Scientist: The target is an Rrf2 family transcriptional regulator from Actinomycetes, possibly just one domain of it.

Target sequence: MDTRFSVAVHALVLVSQAEEPDGPITSARIATSTGVNASYVRKVMAGLGQAGIVGSHPGSAGYHMLMDPRDVTLLAVHDAACGHPVHAIDMHRTPNDACVVGRHIEPVLTPMFAEAEDALRRALASRTLADCITAMRARLSPAERAELNHGGTR

Starting minibinder: MSEKERKRRRLIEMAAGMNVYVLRDSKDRERIERIREHLLRLFEMRGFSAEEAEEMYREVLELARAQ

Modelled complex:
Amino acid sequence: MDTRFSVAVHALVLVSQAEEPDGPITSARIATSTGVNASYVRKVMAGLGQAGIVGSHPGSAGYHMLMDPRDVTLLAVHDAACGHPVHAIDMHRTPNDACVVGRHIEPVLTPMFAEAEDALRRALASRTLADCITAMRARLSPAERAELNHGGTR
Amino acid sequence: MSEKERKRRRLIEMAAGMNVYVLRDSKDRERIERIREHLLRLFEMRGFSAEEAEEMYREVLELARAQ
């Protein structure tokens, strides 16, 4: 899995939970919170924007949600941020087909690996940004909940 | 294929992939309606008419349900 995925989820929690008075969630604020550089954040956020998950204000003044967090699956976040489908299991490329196992291993394993990767995709699709927010808020003190509402600052 | 037609196809494929498990499998009518409204707005923001956006949404449903 690509770190763009976890950075994207982290950014979306910030964007979705910040209240208006504290100013916009910018790429710089996301970079500070995630610990990755602003250029990397902008690349991740561009993918989310292309997918219609977030919008931005003119002049890079900040981001806002375009989708309800209940409708944003982790699978959608992964595909938007990483620019490719989930891929977890590789097949060796050129087995020796002079061996009976080498001739037949790929058609045997291909459907089994596809089933495993489909299970991973379904697991990611079963979780939403709203689930992440709920789980995070359940861990927070009252003071920490206030910090989250203010874009991760006090 | 024109540039607009390629853009149209990419958007349909992206929307189907992002929402496949909900559009294909969910019984939650409110969630499906929110996704529909979002996709129609997204397609219009990307330069398609309301009529074109409705056609694109139907293709998203067909593609998602075929998987």

Colleague: All structures and binding effects here come from computation rather than measurement.

Scientist: The first step changes the binder's methionine 14 to phenylalanine, aspartate 25 to isoleucine and arginine 31 to leucine. What do the original residues touch?

Colleague: Met14 and Asp25, in the first helix, respectively rest against the target's Ala51 and form a salt bridge with its Arg122. Arg31, in the second helix, pairs with its Asp71. The combination is predicted to diminish binding sharply, and no reliable complex emerges. Losing both charge pairs may be responsible, but the effects cannot be separated.

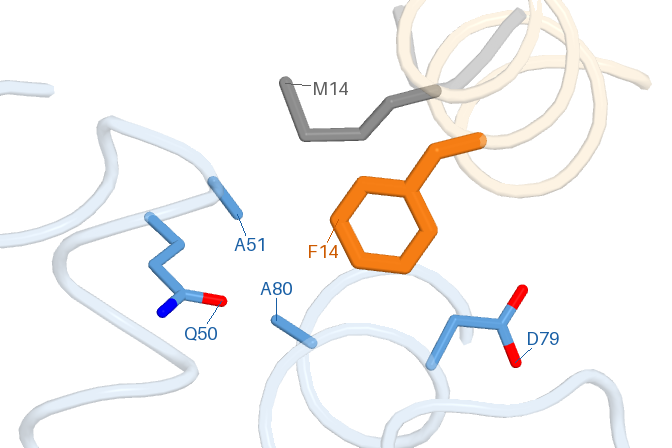
Methionine 14 to phenylalanine, with the old side chain gray, the new one orange, and target residues Gln50, Ala51, Asp79 and Ala80 blue. Dashes in these pictures mark polar contacts in a single prediction; the text follows the consensus of the predictions, so the two can differ.

Scientist: What about arginine 34 to glutamate?

Colleague: The binder's Arg34, in the second helix, lies against the target's Asp71 and forms a salt bridge with it, close to the like-charged Arg70. The calculation strongly disfavors this reversal and finds no dependable binding position. Repulsion from Asp71 probably outweighs any attraction to Arg70.

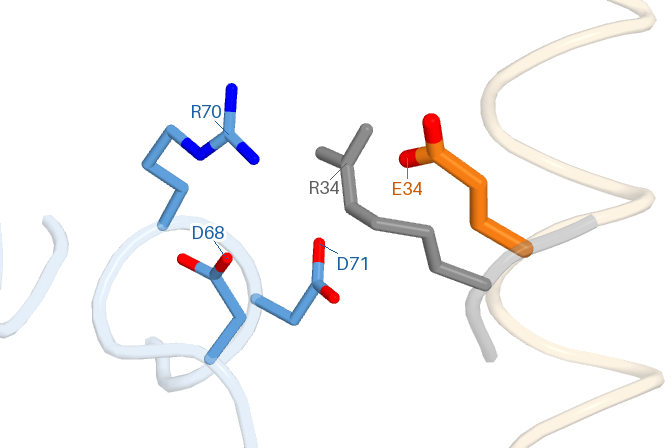
Arginine 34 to glutamate, near target Asp68, Arg70 and Asp71.

Scientist: And arginine 31 to leucine alone, replacing the other partner of the target's Asp71?

Colleague: That is predicted to be tolerated, with essentially no change. Leucine only grazes Asp71, and the binder's His38 loses a hydrogen bond to the target's Gly52 backbone. This salt bridge appears dispensable, so its loss alone doesn't explain the first step.

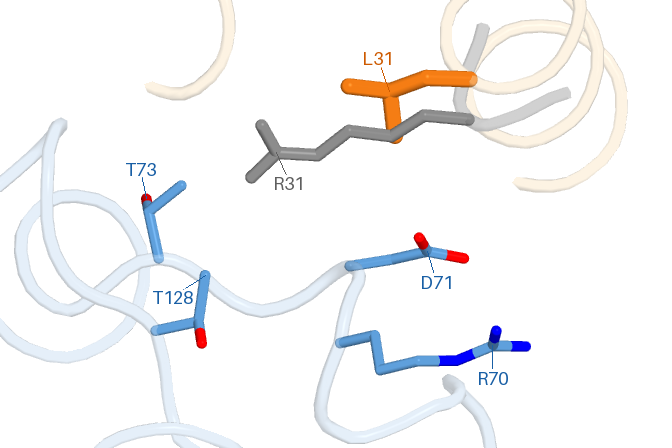
Arginine 31 to leucine, near target Arg70, Asp71, Thr73 and Thr128.

Scientist: Next come methionine 18 to tyrosine, leucine 42 to tryptophan and arginine 46 to asparagine.

Colleague: Met18, in the first helix, touches the target's Ala51, Ile53 and Ala76. In the second helix, Leu42 meets its Gly52, while Arg46 lies against its Gln50 and hydrogen-bonds to the Gly49 and Gln50 backbone. Predicted binding stays about level. Tyr18 trades Ile53 for the target's Asp79 and Ala80, Trp42 covers its Gly49 through Gly52 plus Leu66, and Asn46 holds no lasting contact. Gains and losses may cancel, and the baseline remains the starting design.

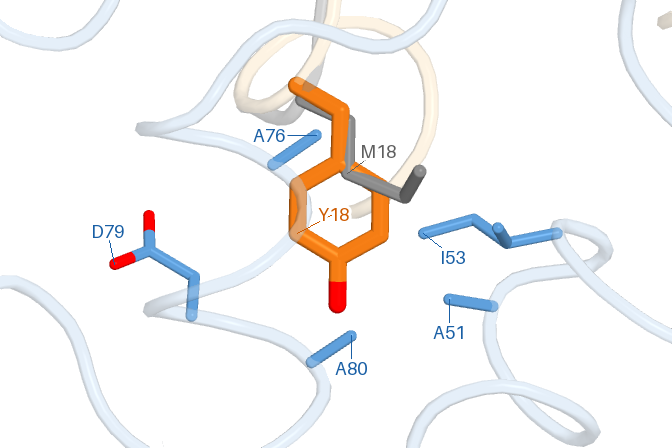
Methionine 18 to tyrosine, near target Ala51, Ile53, Ala76, Asp79 and Ala80.

Scientist: How does methionine 18 to glutamine fare, given methionine's nonpolar contacts?

Colleague: The calculation is indifferent to it. Glutamine retains only the target's Ala76, suggesting that the Ala51 and Ile53 contacts contribute little.

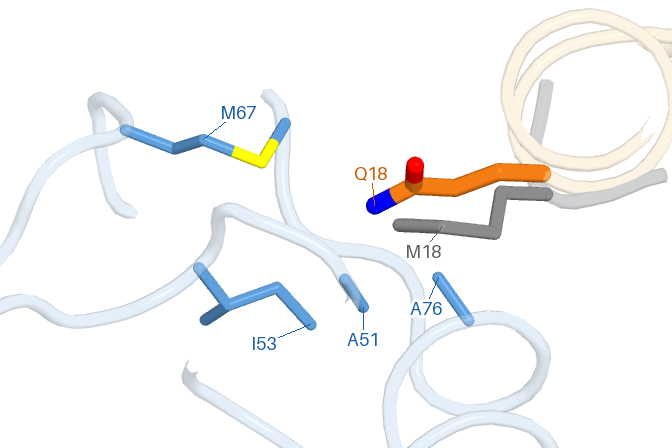
Methionine 18 to glutamine, near target Ala51, Ile53, Met67 and Ala76.

Scientist: Suppose we combine arginine 24 to glycine, arginine 34 to methionine and arginine 46 to lysine.

Colleague: Arg24, in the first helix, sits near the target's like-charged Arg122, while Arg34 pairs with its Asp71 and Arg46 bonds to its backbone. This set is predicted to be very damaging, leaving the binder without a clear placement. Methionine cannot form the salt bridge and glycine may loosen the helix, though neither effect is isolated.

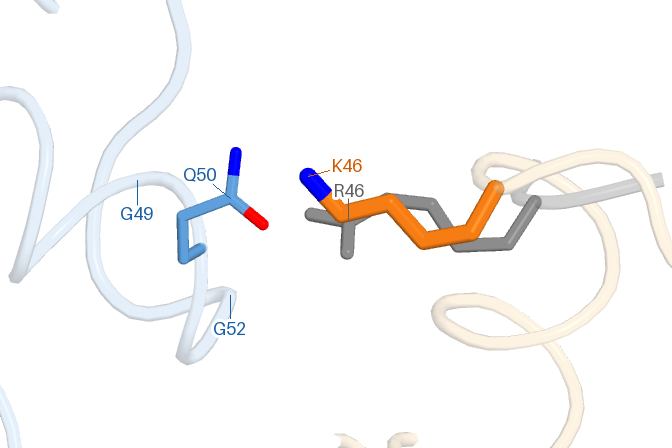
Arginine 46 to lysine, near target Gly49, Gln50 and Gly52.

Scientist: What does arginine 46 to alanine do, at the site of those bonds to the target's Gly49 and Gln50?

Colleague: It is predicted to be tolerated, with little difference either way. Alanine makes no persistent contact, and the binder's Arg31 also loses its salt bridge. Those backbone bonds seem optional, perhaps because water can replace them.

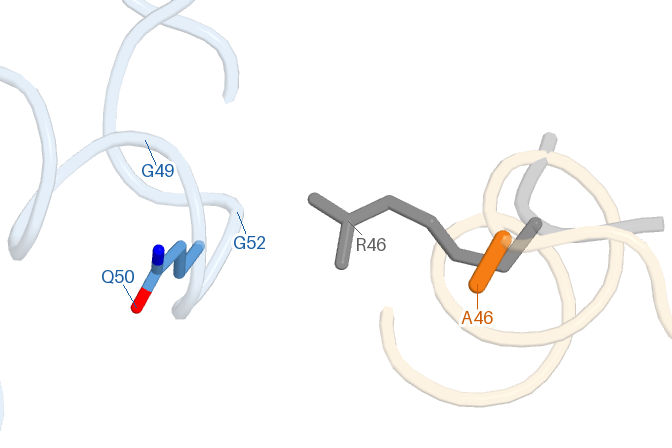
Arginine 46 to alanine, near target Gly49, Gln50 and Gly52.

Scientist: Now take arginine 34 to glutamate, histidine 38 to valine and arginine 46 to isoleucine.

Colleague: Between the two arginines, which engage the target's Asp71 and Gln50, His38 nestles against its loop residues Gly52, Leu66 and Met67 and hydrogen-bonds to the Gly52 backbone. The trio is heavily disfavored by the calculation, with no trustworthy complex. Glu34 alone does comparable harm, so this says little about the other substitutions.

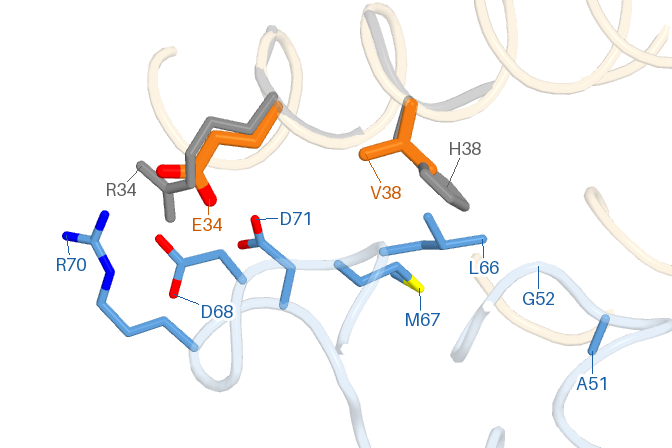
Histidine 38 to valine and arginine 34 to glutamate, overlaid on the earlier design's pose, near target Gly52, Leu66, Met67, Arg70 and Asp71.

Scientist: What about methionine 14 to serine, tyrosine 21 to glutamine and arginine 34 to tyrosine?

Colleague: Met14 touches the target's Ala51, and Arg34 its Asp71. Tyr21, in the first helix, lies against the target's Leu75, Arg122 and Ala125 and hydrogen-bonds to its Asp118. Together these are predicted to diminish binding greatly, and the docking becomes uncertain. Removing both a well-seated ring and the charge at 34 could explain it, in unknown proportions.

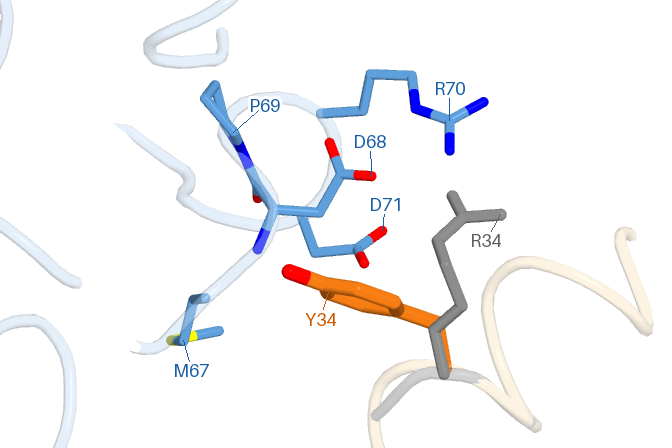
Arginine 34 to tyrosine, overlaid on the earlier design's pose, near target Met67, Asp68, Arg70 and Asp71.

Scientist: And arginine 31 to aspartate, opposite its salt-bridge partner, the target's Asp71?

Colleague: That is predicted to be damaging, with no settled binding position. Since leucine is acceptable here, the likely trouble is placing one negative charge beside another.

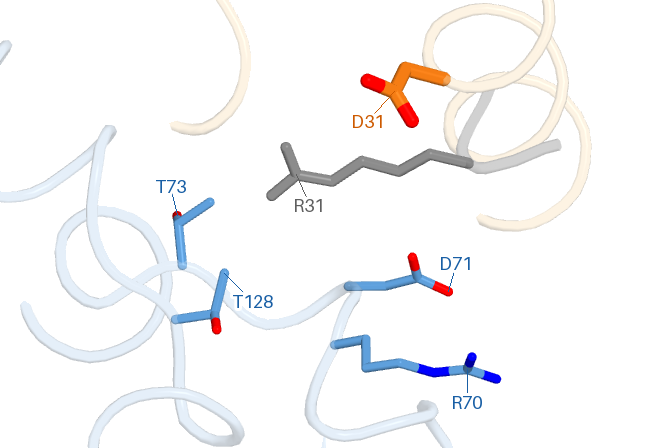
Arginine 31 to aspartate, near target Arg70, Asp71, Thr73 and Thr128.

Scientist: How about methionine 18 to asparagine, facing the target's Ala51, Ile53 and Ala76?

Colleague: The calculation disfavors it and cannot place the binder reliably. Polarity alone is no explanation, given glutamine's result. Asparagine's weaker tendency to form helices may matter, but the contacts leave this unresolved.

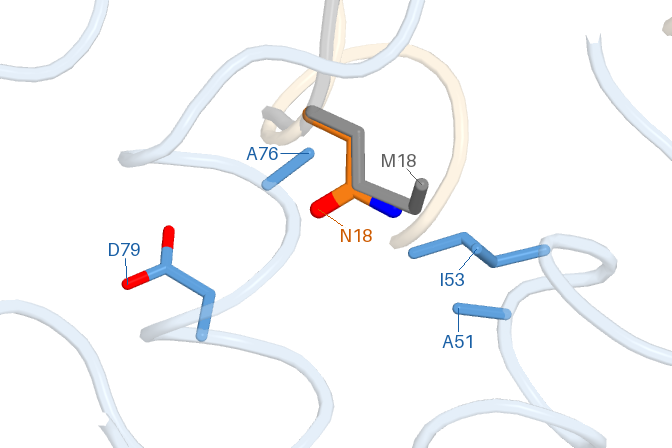
Methionine 18 to asparagine, near target Ala51, Ile53, Ala76 and Asp79.

Scientist: Next are aspartate 25 to threonine, arginine 34 to asparagine and leucine 42 to isoleucine.

Colleague: The original residues meet the target's Arg122, Asp71 and Gly52, respectively. Predicted binding diminishes drastically, and no convincing complex remains. Removing a salt bridge from each helix is a plausible cause, although no single substitution can be blamed.

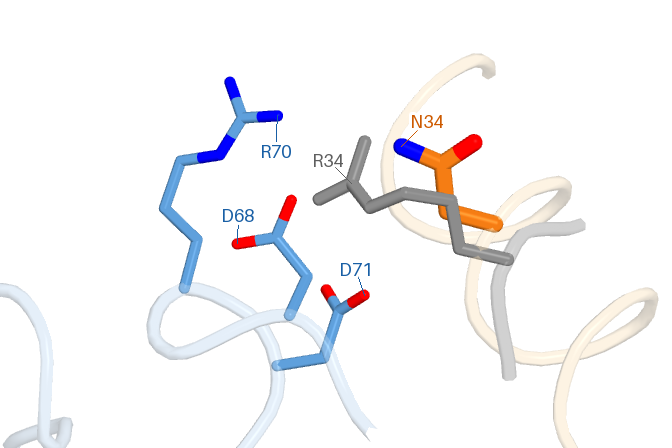
Arginine 34 to asparagine, near target Asp68, Arg70 and Asp71.

Scientist: What happens with arginine 34 to lysine, between the target's Asp71 and Arg70?

Colleague: It is predicted to boost binding and becomes the baseline. Lysine keeps the Asp71 salt bridge without the close approach to Arg70, which may ease repulsion. Other contacts shift too. The binder's Met18 exchanges the target's Ile53 for Asp79 and Ala80, and Tyr21 settles against the target's Asp118, while the binder's Arg31 salt bridge and His38 hydrogen bond disappear.

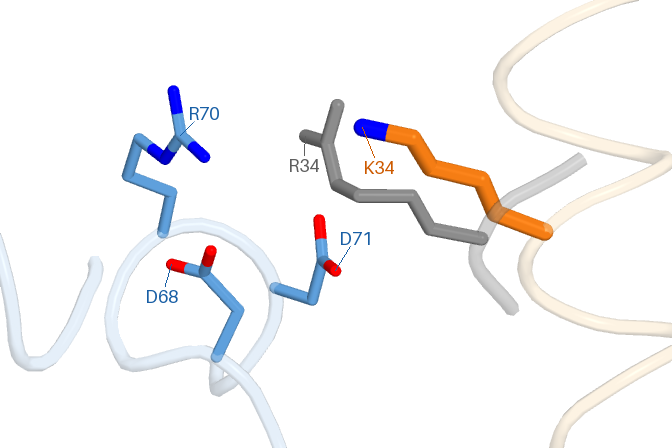
Arginine 34 to lysine, near target Asp68, Arg70 and Asp71.

Scientist: On that baseline, what about asparagine 19 to tyrosine?

Colleague: Asn19, in the first helix, has no regular contact with the target. The substitution is favored by the calculation and is carried forward. The ring reaches the target's Ala76, probably burying more nonpolar surface. The gain comes even though the binder's Lys34 now only leans on the target's Asp71, losing the salt bridge and nearing Arg70.

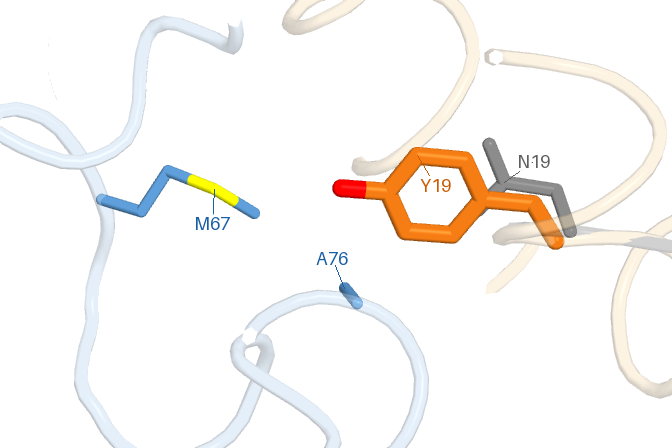
Asparagine 19 to tyrosine, near target Met67 and Ala76.

Scientist: Then comes methionine 18 to serine, with arginine 31 to methionine and lysine 34 to arginine.

Colleague: At this point Met18 touches the target's Ala76, Asp79 and Ala80, Arg31 merely brushes its Thr73 and Ala125, and Lys34 rests on its Asp71. The combination is predicted to be advantageous and becomes the baseline. Ser18 keeps Ala76 and hydrogen-bonds to Asp79, Met31 lies against Asp71, and Arg34 restores the salt bridge, though still near the target's Arg70. The binder's Met14 leaves the target's Ala51. The added polar bonds may help, but the credit belongs to the set.

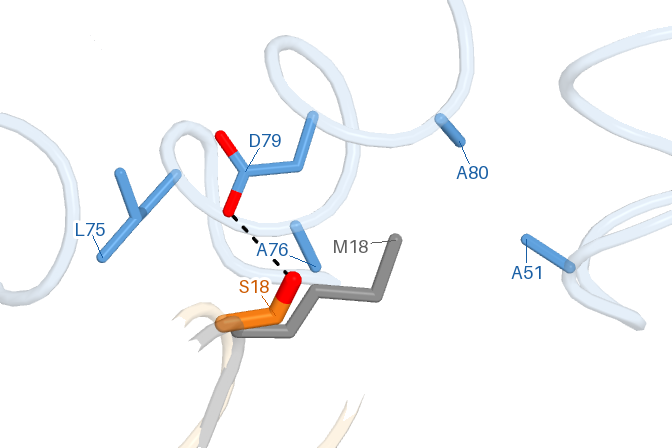
Methionine 18 to serine, near target Ala51, Leu75, Ala76, Asp79 and Ala80.

Scientist: What about serine 18 to tyrosine, where serine touches the target's Ala76 and bonds to its Asp79?

Colleague: This is predicted to diminish binding, so serine stays. Tyrosine spreads across the target's Ala51, Ala76, Asp79 and Ala80, and the binder's Tyr19 reaches the target's Met67, but the Asp79 hydrogen bond is gone. Tyrosine fits here in the earlier combination that replaces methionine, so the cost probably reflects losing serine's bond more than bulk itself.

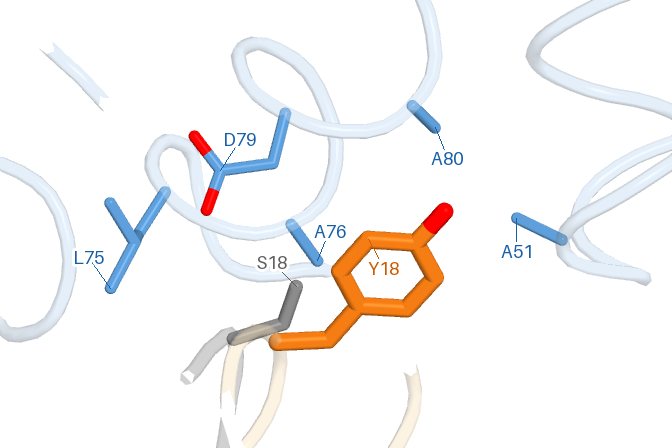
Serine 18 to tyrosine, near target Ala51, Leu75, Ala76, Asp79 and Ala80.

Scientist: And arginine 9 to glutamine?

Colleague: Arg9 lies in the first helix, with no sustained target contact. The change is predicted to be neutral and isn't kept. Glutamine also stays clear of the target, which likely explains the indifference.

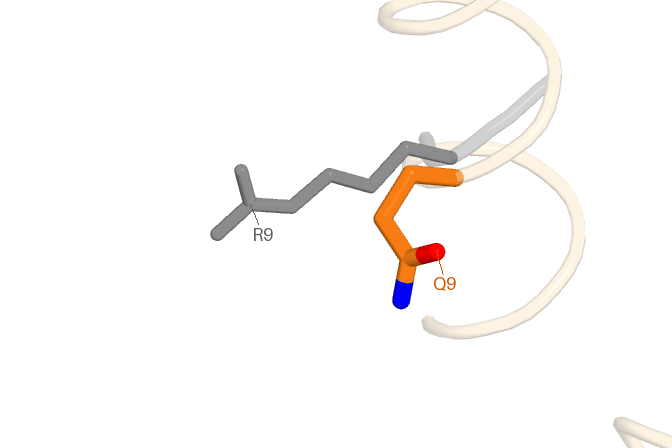
Arginine 9 to glutamine, with no target residue close enough to be drawn.

Scientist: How about tyrosine 19 to arginine, isoleucine 35 to valine and arginine 46 to lysine?

Colleague: Tyr19 rests on the target's Ala76, Ile35 in the second helix skims its Met67 and Asp71, and Arg46 bonds to its Gln50 backbone. The set is predicted to be severely damaging, with no credible docking. Replacing the helpful ring with a charge is a reasonable suspect, but the other substitutions may contribute.

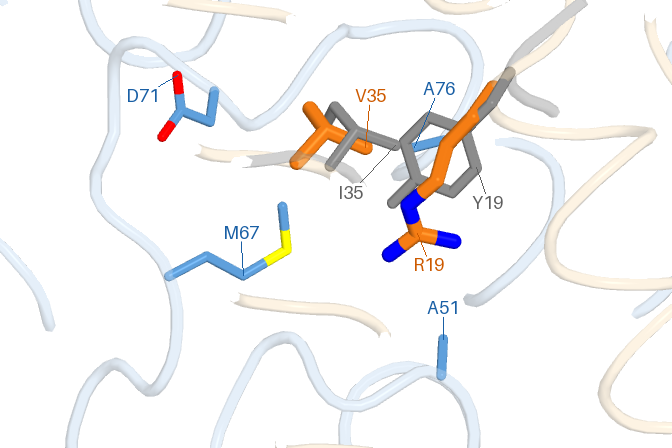
Tyrosine 19 to arginine and isoleucine 35 to valine, near target Ala51, Met67, Asp71 and Ala76.

Scientist: Which design comes out best overall?

Colleague: The baseline carrying Ser18, Tyr19 and Met31, with position 34 back to its original arginine. The calculation favors it by a wide margin over the start, and its interface is confidently modelled.

Final sequence: MSEKERKRRRLIEMAAGSYVYVLRDSKDREMIERIREHLLRLFEMRGFSAEEAEEMYREVLELARAQ

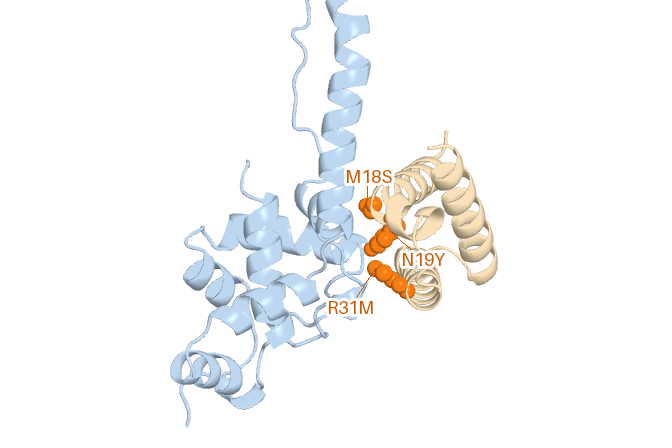
The final complex, with the target pale blue, the binder pale orange, and side chains that differ from the start as orange spheres.

Scientist: So what does this target want from a binder?

Colleague: The predictions favor a positive side chain at binder position 34, facing the target's Asp71, with an uncharged neighbor such as Met31. On the first helix they favor tyrosine at 19 against the target's Ala76 and, alongside it, serine at 18 bonding to its Asp79.

The modelled interface also rests on the binder's Tyr21, against the target's Leu75, Arg121, Arg122 and Ala125 and bonded to its Asp118. The binder's Asp25 pairs with the target's Arg122, and His38 meets its Gly52 and Met67. These look worth keeping, though none is changed alone. Binder positions 9 and 46 appear more forgiving.

The predictions argue against acidic residues at 31 or 34, asparagine at 18, and trading Ser18's hydrogen bond for a larger contact surface.